Substitutions in a minibinder directed at a Bacillales spore coat protein

Target, a spore coat protein from Bacillales (possibly a single domain): MSSNKEESEHVLCGALVELKSFQDLLKDSPTKYFGNLLAKIVGTDTIPFFLITKTGDLLSLIDTDECFETNYFRVESIDREKCCTTISLLRPLDIEGNLCNSLCDVVRLEKSPTCKVVDLSSVCAIQPLDTKLLTRKIIIEPKW

Starting minibinder, 76 residues: GYVAVFRDPRERLEAVQEEYPNVRLELAEEDGEPVLKIRLKEDDLEPILLMARFLRFMGFEVTVRDKETGEIIDSN

Predicted starting complex, target first:
Amino acid sequence: MSSNKEESEHVLCGALVELKSFQDLLKDSPTKYFGNLLAKIVGTDTIPFFLITKTGDLLSLIDTDECFETNYFRVESIDREKCCTTISLLRPLDIEGNLCNSLCDVVRLEKSPTCKVVDLSSVCAIQPLDTKLLTRKIIIEPKW
Amino acid sequence: GYVAVFRDPRERLEAVQEEYPNVRLELAEEDGEPVLKIRLKEDDLEPILLMARFLRFMGFEVTVRDKETGEIIDSN
């Protein structure tokens, strides 16, 4: 019973640690040749993600200070021993800059100052947002 | 303090190009799909392939090809 719960939480915790490590590459690329260039071309330091609850719904959290509700999160830190994650809430905005509840209308995610500590025991899955909403295919042509 | 932005990066890319004069960045279209072309004066493929691997790690679809022949040197 508890060992199965602990193994599930360990898998999710590991996934978030891995997500955090990818997110850190956006900020400080480890390549010695083009690191700062790559980060500047991409233009973001966030890999947004959803958390899916054990009932199958997207986790929704509220920022009471800025009066918005969101499904979009950024990982800020992970306590691997306790499997507790600090996330920040992202404001989903449409092309007009208004808060947007429809996934297909979101064109921008803004970080809010609001962080939450999430106990992963209520979560069954982590779904990183596909950045293809922003990104073109990339063609690199050397010897130019 | 940061902002994730999902809109057209044209102004950002122009600023990057001023900082890196040995790089040409072009927003284009190939086969009806929008692409970002990155042209480099670099002859050594090792740093080019490292750049491609990093971008794929971040989730981008990346092709490295010869400008003259169209030969695919490396792809997802």

The site comprised a helical target surface, including Phe34, Leu38 and Ile41, and the C-terminal stretch from Pro128 to Trp144, with a strand at Lys137–Glu141. All structures and binding effects were predicted computationally, and none was measured. The starting design could not be placed reliably on the target. Each trial was compared with the parent sequence, the best design at that point.

Trial 1. Phe60Tyr was predicted to be affinity-enhancing. The binder acquired a defined pose, with this loop tyrosine against target Leu134 and Ile138. Tyrosine keeps the aromatic ring and adds a hydroxyl, which may suit a partly exposed position. The substitution was carried forward.

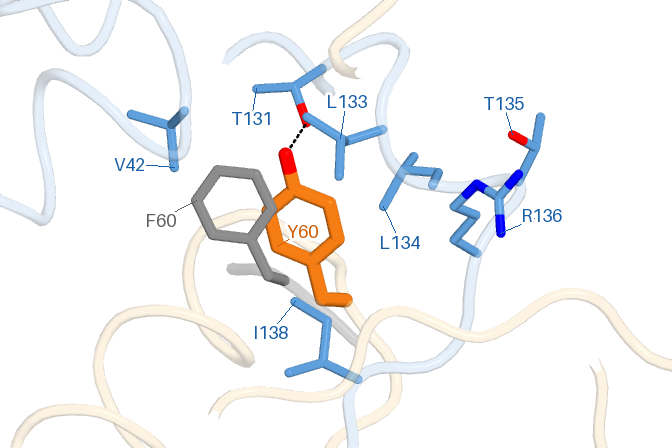
Phe60Tyr near target Leu133, Leu134 and Ile138, with the old side chain gray, the new one orange and target residues blue. Here and below, any dashes link polar atoms that lie close in one sampled model; the text counts only contacts that most of the models share.

Trial 2. The Leu13Val variant was modelled to bind worse. Leu13, in helix 1, had only grazed target Ile41, yet the variant had no reliable pose. The shorter, β-branched valine may have supported the helix less well.

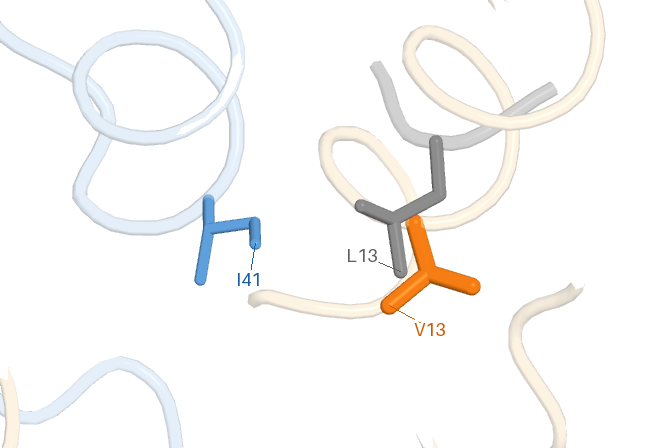
Leu13Val beside target Ile41.

Trial 3. Val16Gln with Met58Tyr gave a predicted affinity loss. Val16 in helix 1 had rested on target Lys40, and Met58 in helix 2 on target Ile47; the variant's placement was uncertain. Either added polarity at 16 or added bulk at 58 could have been responsible.

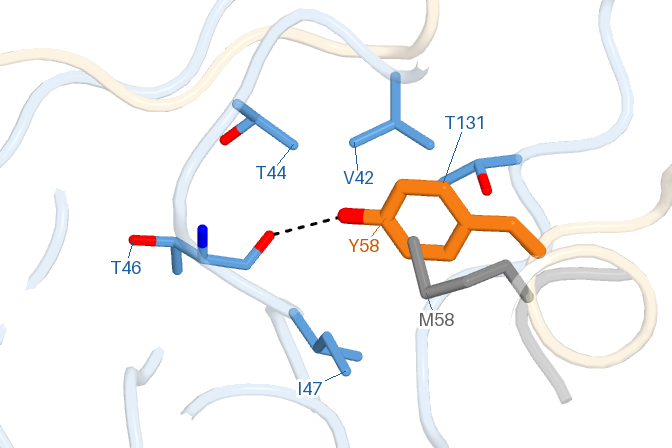
Met58Tyr near target Val42, Ile47 and Thr131.

Trial 4. Relative to the parent sequence, Val23Tyr was expected to be detrimental to binding. Val23 in strand 1 had contacted target Phe34, and no dependable pose remained. The large ring may have been too bulky there.

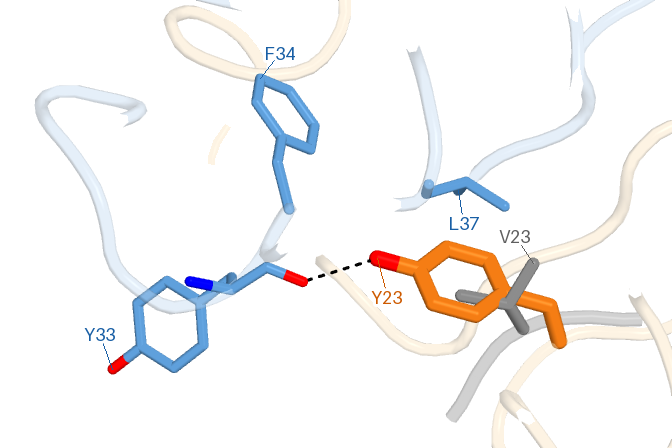
Val23Tyr with target Tyr33, Phe34 and Leu37.

Trial 5. Ile38Asn was predicted to be strongly affinity-lowering. Ile38 in strand 2 had packed against target Ile138 and formed backbone hydrogen bonds with target Ile139 and Glu141. The pose became unreliable, possibly because a polar amide was poorly tolerated in the hydrophobic packing beside the paired strands.

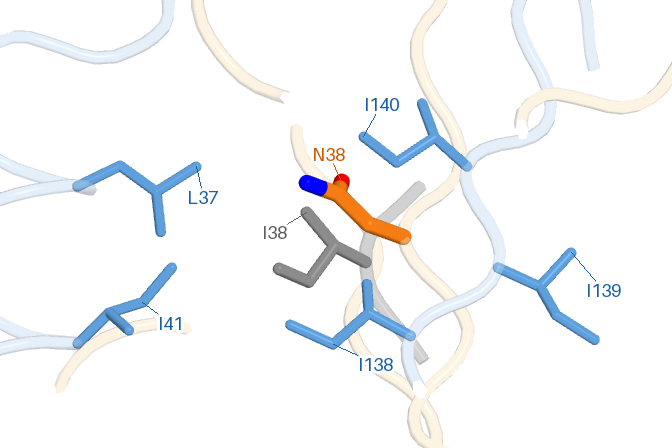
Ile38Asn among target Leu37, Ile41, Ile138 and Ile140.

Trial 6. The Leu40Val variant bound less well in the model. This strand 2 residue kept its backbone hydrogen bonds to target Glu141, Lys143 and Trp144, and added contact with target Pro142. The contacts did not explain the decline.

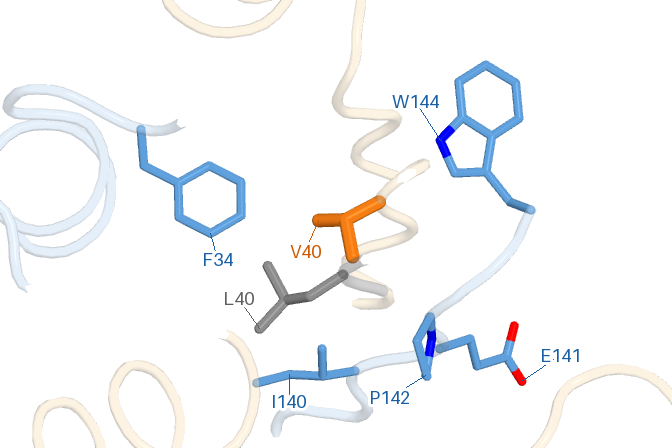
Leu40Val near target Phe34, Pro142 and Trp144.

Trial 7. Glu42Asn produced a loss of computed affinity. The backbone of this loop residue had been hydrogen-bonded to that of target Lys143, and the variant could not be positioned with confidence. Asparagine could form the same bond, so the cause was unclear.

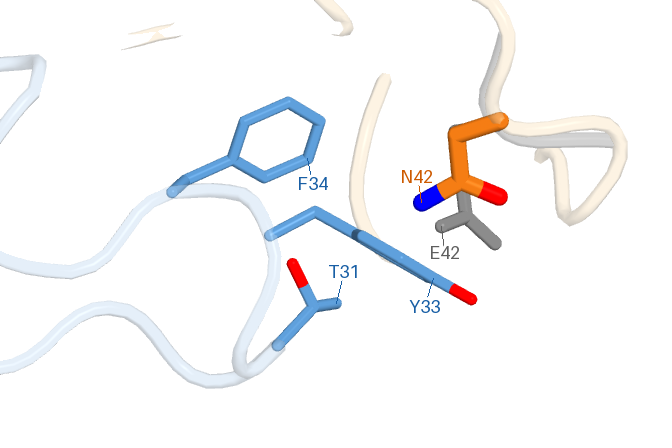
Glu42Asn, overlaid on the parent's pose, near target Thr31, Tyr33 and Phe34.

Trial 8. Val16Ser with Glu61His was expected to impair binding. Val16 had contacted target Lys40, while Glu61 in strand 3 had formed a salt bridge with target Lys137 and a backbone bond with target Ile138. No reliable pose survived. Loss of either the nonpolar contact or the charge pair might account for this.

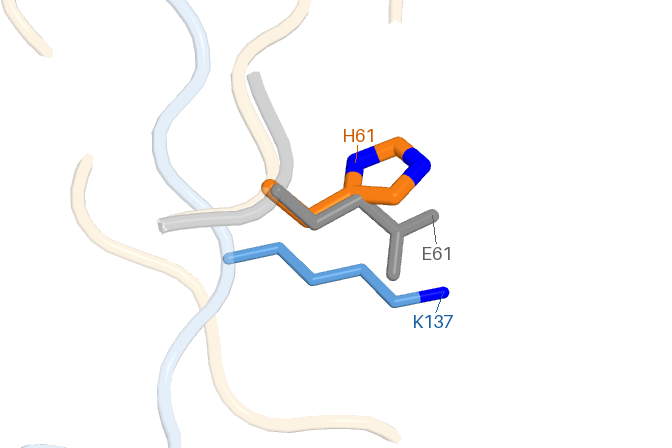
Glu61His beside target Lys137.

Trial 9. Ala4Leu with Ile73Leu was computed to be affinity-lowering. At loop position 4, leucine replaced marginal contacts with packing against target Thr44, Leu109 and Thr131; residue 73 in strand 4 still only brushed target Pro142. Among other shifts, binder Arg12 lost target Lys40 and binder Leu45 lost target Pro142, perhaps offsetting the gains.

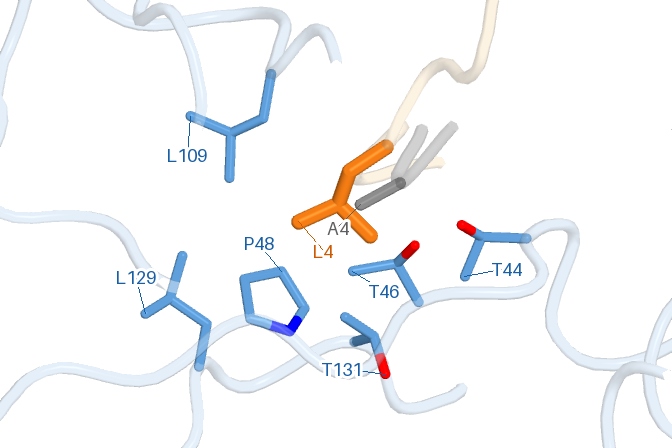
Ala4Leu near target Thr44, Leu109 and Thr131.

Trial 10. The Val62Ala variant was modelled to bind about equally well. Val62 in strand 3 had packed against target Ile138 and Ile140, whereas alanine scarcely reached the former. That packing appeared dispensable, but the parent sequence was retained.

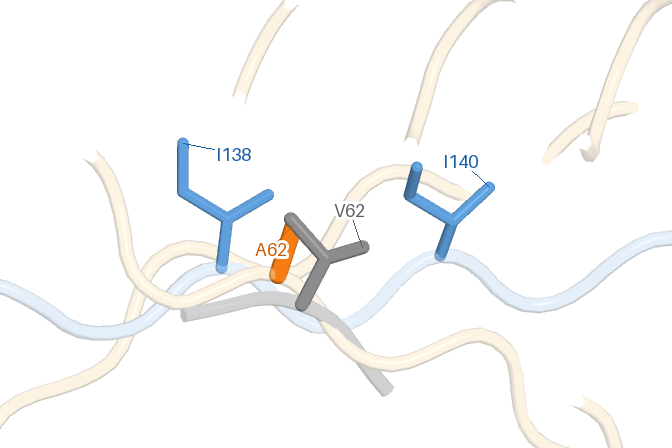
Val62Ala with target Ile138 and Ile140.

Trial 11. Leu40Phe gave a predicted affinity loss. The backbone bonds persisted and the ring reached target Phe34 and Ile140. Although the binder's N-terminus gained contacts, its Arg12 and Glu19 lost target Lys40, and its Met51 lost target Ile140. Together with Leu40Val, this suggested that leucine's shape fitted better than a smaller or larger one.

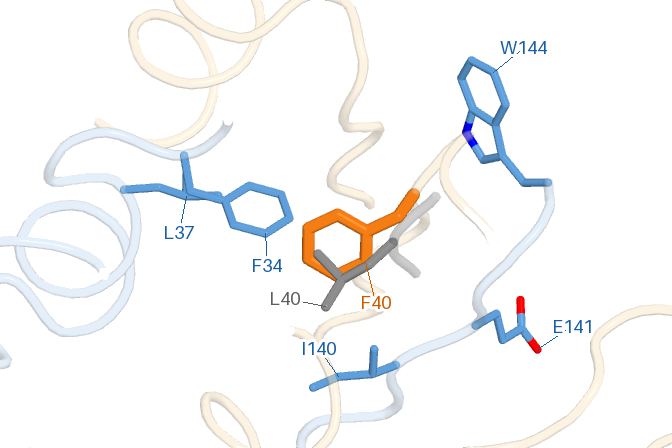
Leu40Phe near target Phe34, Leu37 and Ile140.

Trial 12. Relative to the parent sequence, Leu55Phe was expected to be highly beneficial for binding. Leu55 in helix 2 had contacted only target Ile138, whereas phenylalanine also reached target Leu38 and Val42. The ring probably filled a hydrophobic space between the target's helix and strand. Some contacts elsewhere shifted as well. The substitution was carried forward.

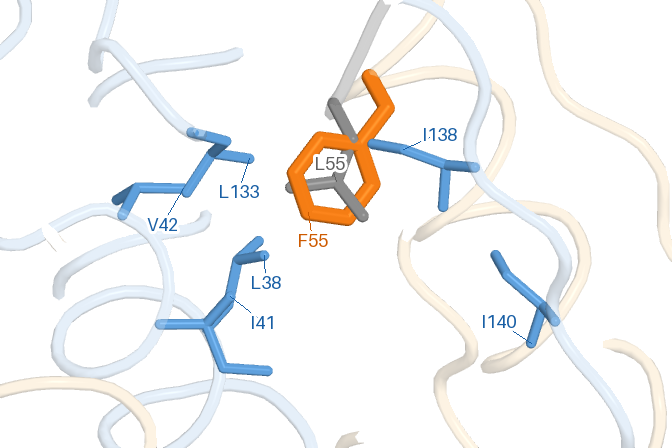
Leu55Phe among target Leu38, Val42 and Ile138.

Trial 13. Leu45Asp with Arg65Lys was predicted to be affinity-enhancing. Residue 45 in helix 2 gave up its contact with target Pro142. Residue 65 in strand 3 kept its backbone bond to target Ile140 but lost packing against target Ile139 and Glu141, and a salt bridge to the latter. Binder Met51 regained target Leu38, lost in trial 12, but the contacts did not readily explain the improvement. Both substitutions were carried forward, their separate effects unknown.

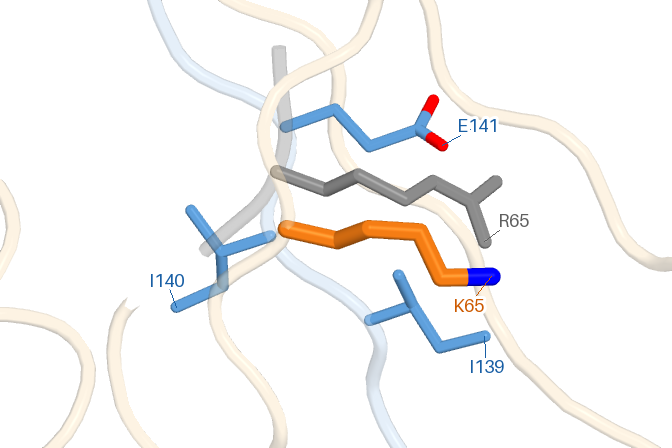
Arg65Lys beside target Ile139, Ile140 and Glu141.

Trial 14. The Glu42Lys variant was modelled to bind worse. Lysine kept the backbone bond to target Lys143 and touched target Tyr33, while helix 2 contacts rearranged. Since asparagine had also fared worse, the negative charge may have mattered, perhaps because target lysines lay nearby.

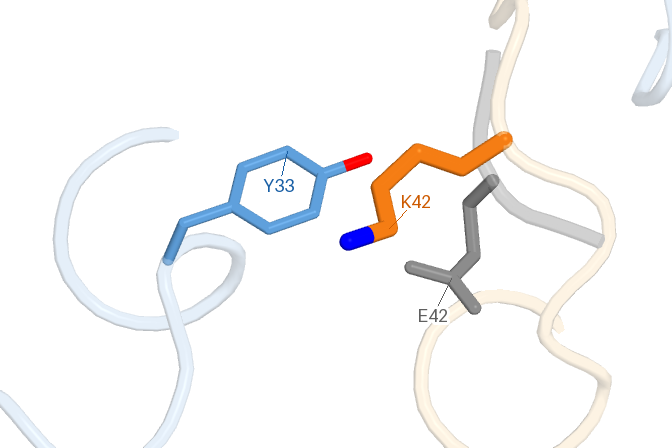
Glu42Lys beside target Tyr33.

Trial 15. Leu13His with Glu33Tyr gave a large loss of predicted affinity. His13 kept contact with target Ile41 and added a hydrogen bond to its backbone. In strand 2, residue 33 lost its packing and salt bridge with target Lys137. The broken charge pair or a partly buried histidine could each have been costly.

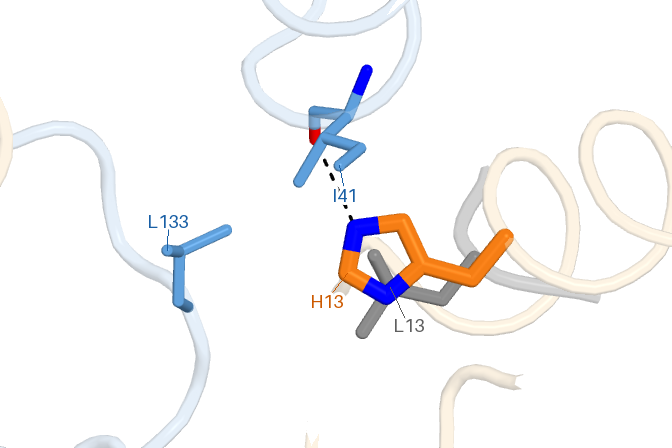
Leu13His near target Ile41 and Leu133.

Trial 16. Asn22Gly was expected to be neutral for binding. This loop residue had only skimmed target Tyr33 and Trp144, and glycine still brushed the latter, so there was probably little to lose. It was not adopted.

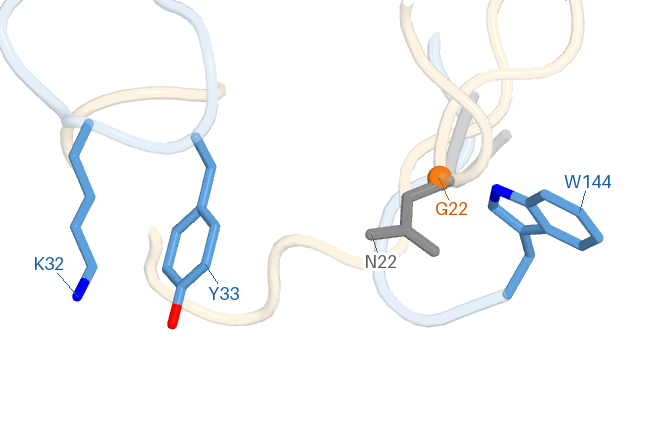
Asn22Gly near target Lys32, Tyr33 and Trp144.

Trial 17. Asp74Ser was computed to be affinity-preserving. Neither residue at this strand 4 position made a persistent target contact, which probably explained the tolerance. The parent sequence was retained.

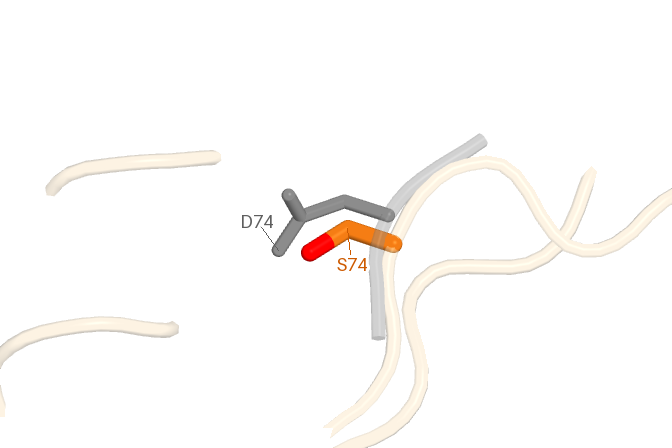
Asp74Ser, with no target residue close enough to be drawn.

Trial 18. The Pro47Thr variant bound far worse in the model. This helix 2 residue kept target Phe34 and added target Thr31. Despite further new contacts, binder Glu33 lost its salt bridge to target Lys137, and binder Val23 and Arg39 lost packing against target Leu37 and Glu141, respectively. Proline's rigidity may have helped to orient the helix.

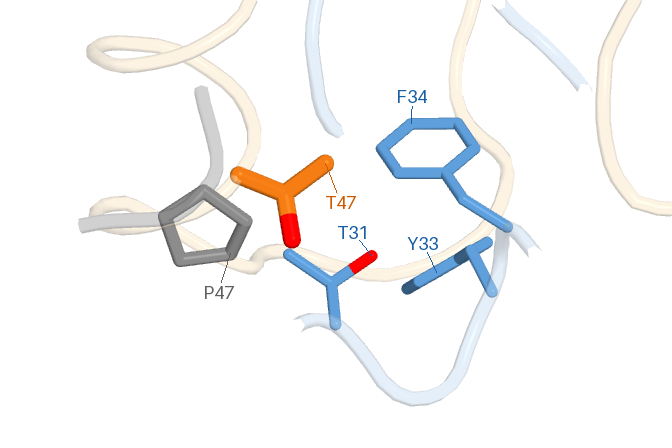
Pro47Thr near target Thr31, Tyr33 and Phe34.

Trial 19. Arg7Lys with Asp43Pro gave a predicted affinity loss. Both lay in loops. Arg7 had grazed target Val107, whereas Lys7 sat near the like-charged target Arg108. Residue 43 lost contact with target Lys143, as did the backbone of binder Glu42. Charge repulsion or a loop constrained by proline may have contributed.

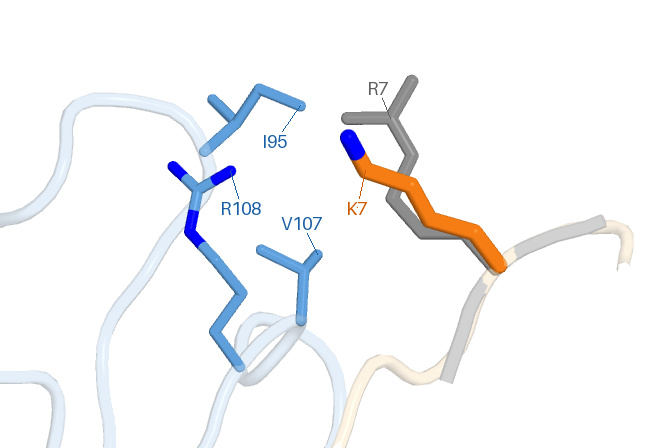
Arg7Lys near target Val107 and Arg108.

The best design came from trial 13 and carried Leu45Asp, Leu55Phe, Phe60Tyr and Arg65Lys. It was predicted to bind far better than the starting design, with a confidently modelled interface.

Final sequence: GYVAVFRDPRERLEAVQEEYPNVRLELAEEDGEPVLKIRLKEDDDEPILLMARFFRFMGYEVTVKDKETGEIIDSN

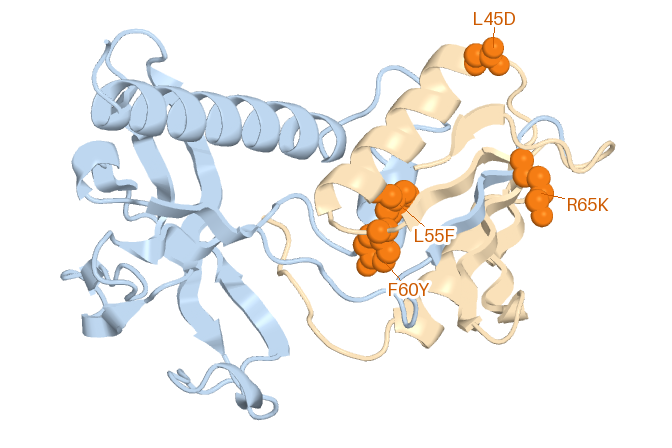
The final complex, with the target pale blue, the binder pale orange and side chains that differ from the start as orange spheres.

The predictions favored a binder whose strands 2 and 3 paired with the target's C-terminal strand, with hydrophobic Ile38 against target Ile138. They also favored phenylalanine at binder position 55, finally resting on target Leu38, Leu133 and Ile138, and tyrosine at 60, finally hydrogen-bonded to target Asp130 and the backbone of target Leu133. Among the binder residues tried, leucine was preferred at 13 and 40, valine at 23, glutamate at 42 and proline at 47. Support for Val16, Met58, Asp45, Lys65 and the glutamates at 33 and 61, the last two beside target Lys137, came only from paired substitutions.

The predictions disfavored a polar residue at binder position 38, aromatic bulk at 23 or 40, and loss of the proline at 47 or the acid at 42, whereas positions 22, 62 and 74 tolerated smaller residues. Added contacts alone were a poor guide, since several variants gained them locally while losing others and falling in predicted affinity.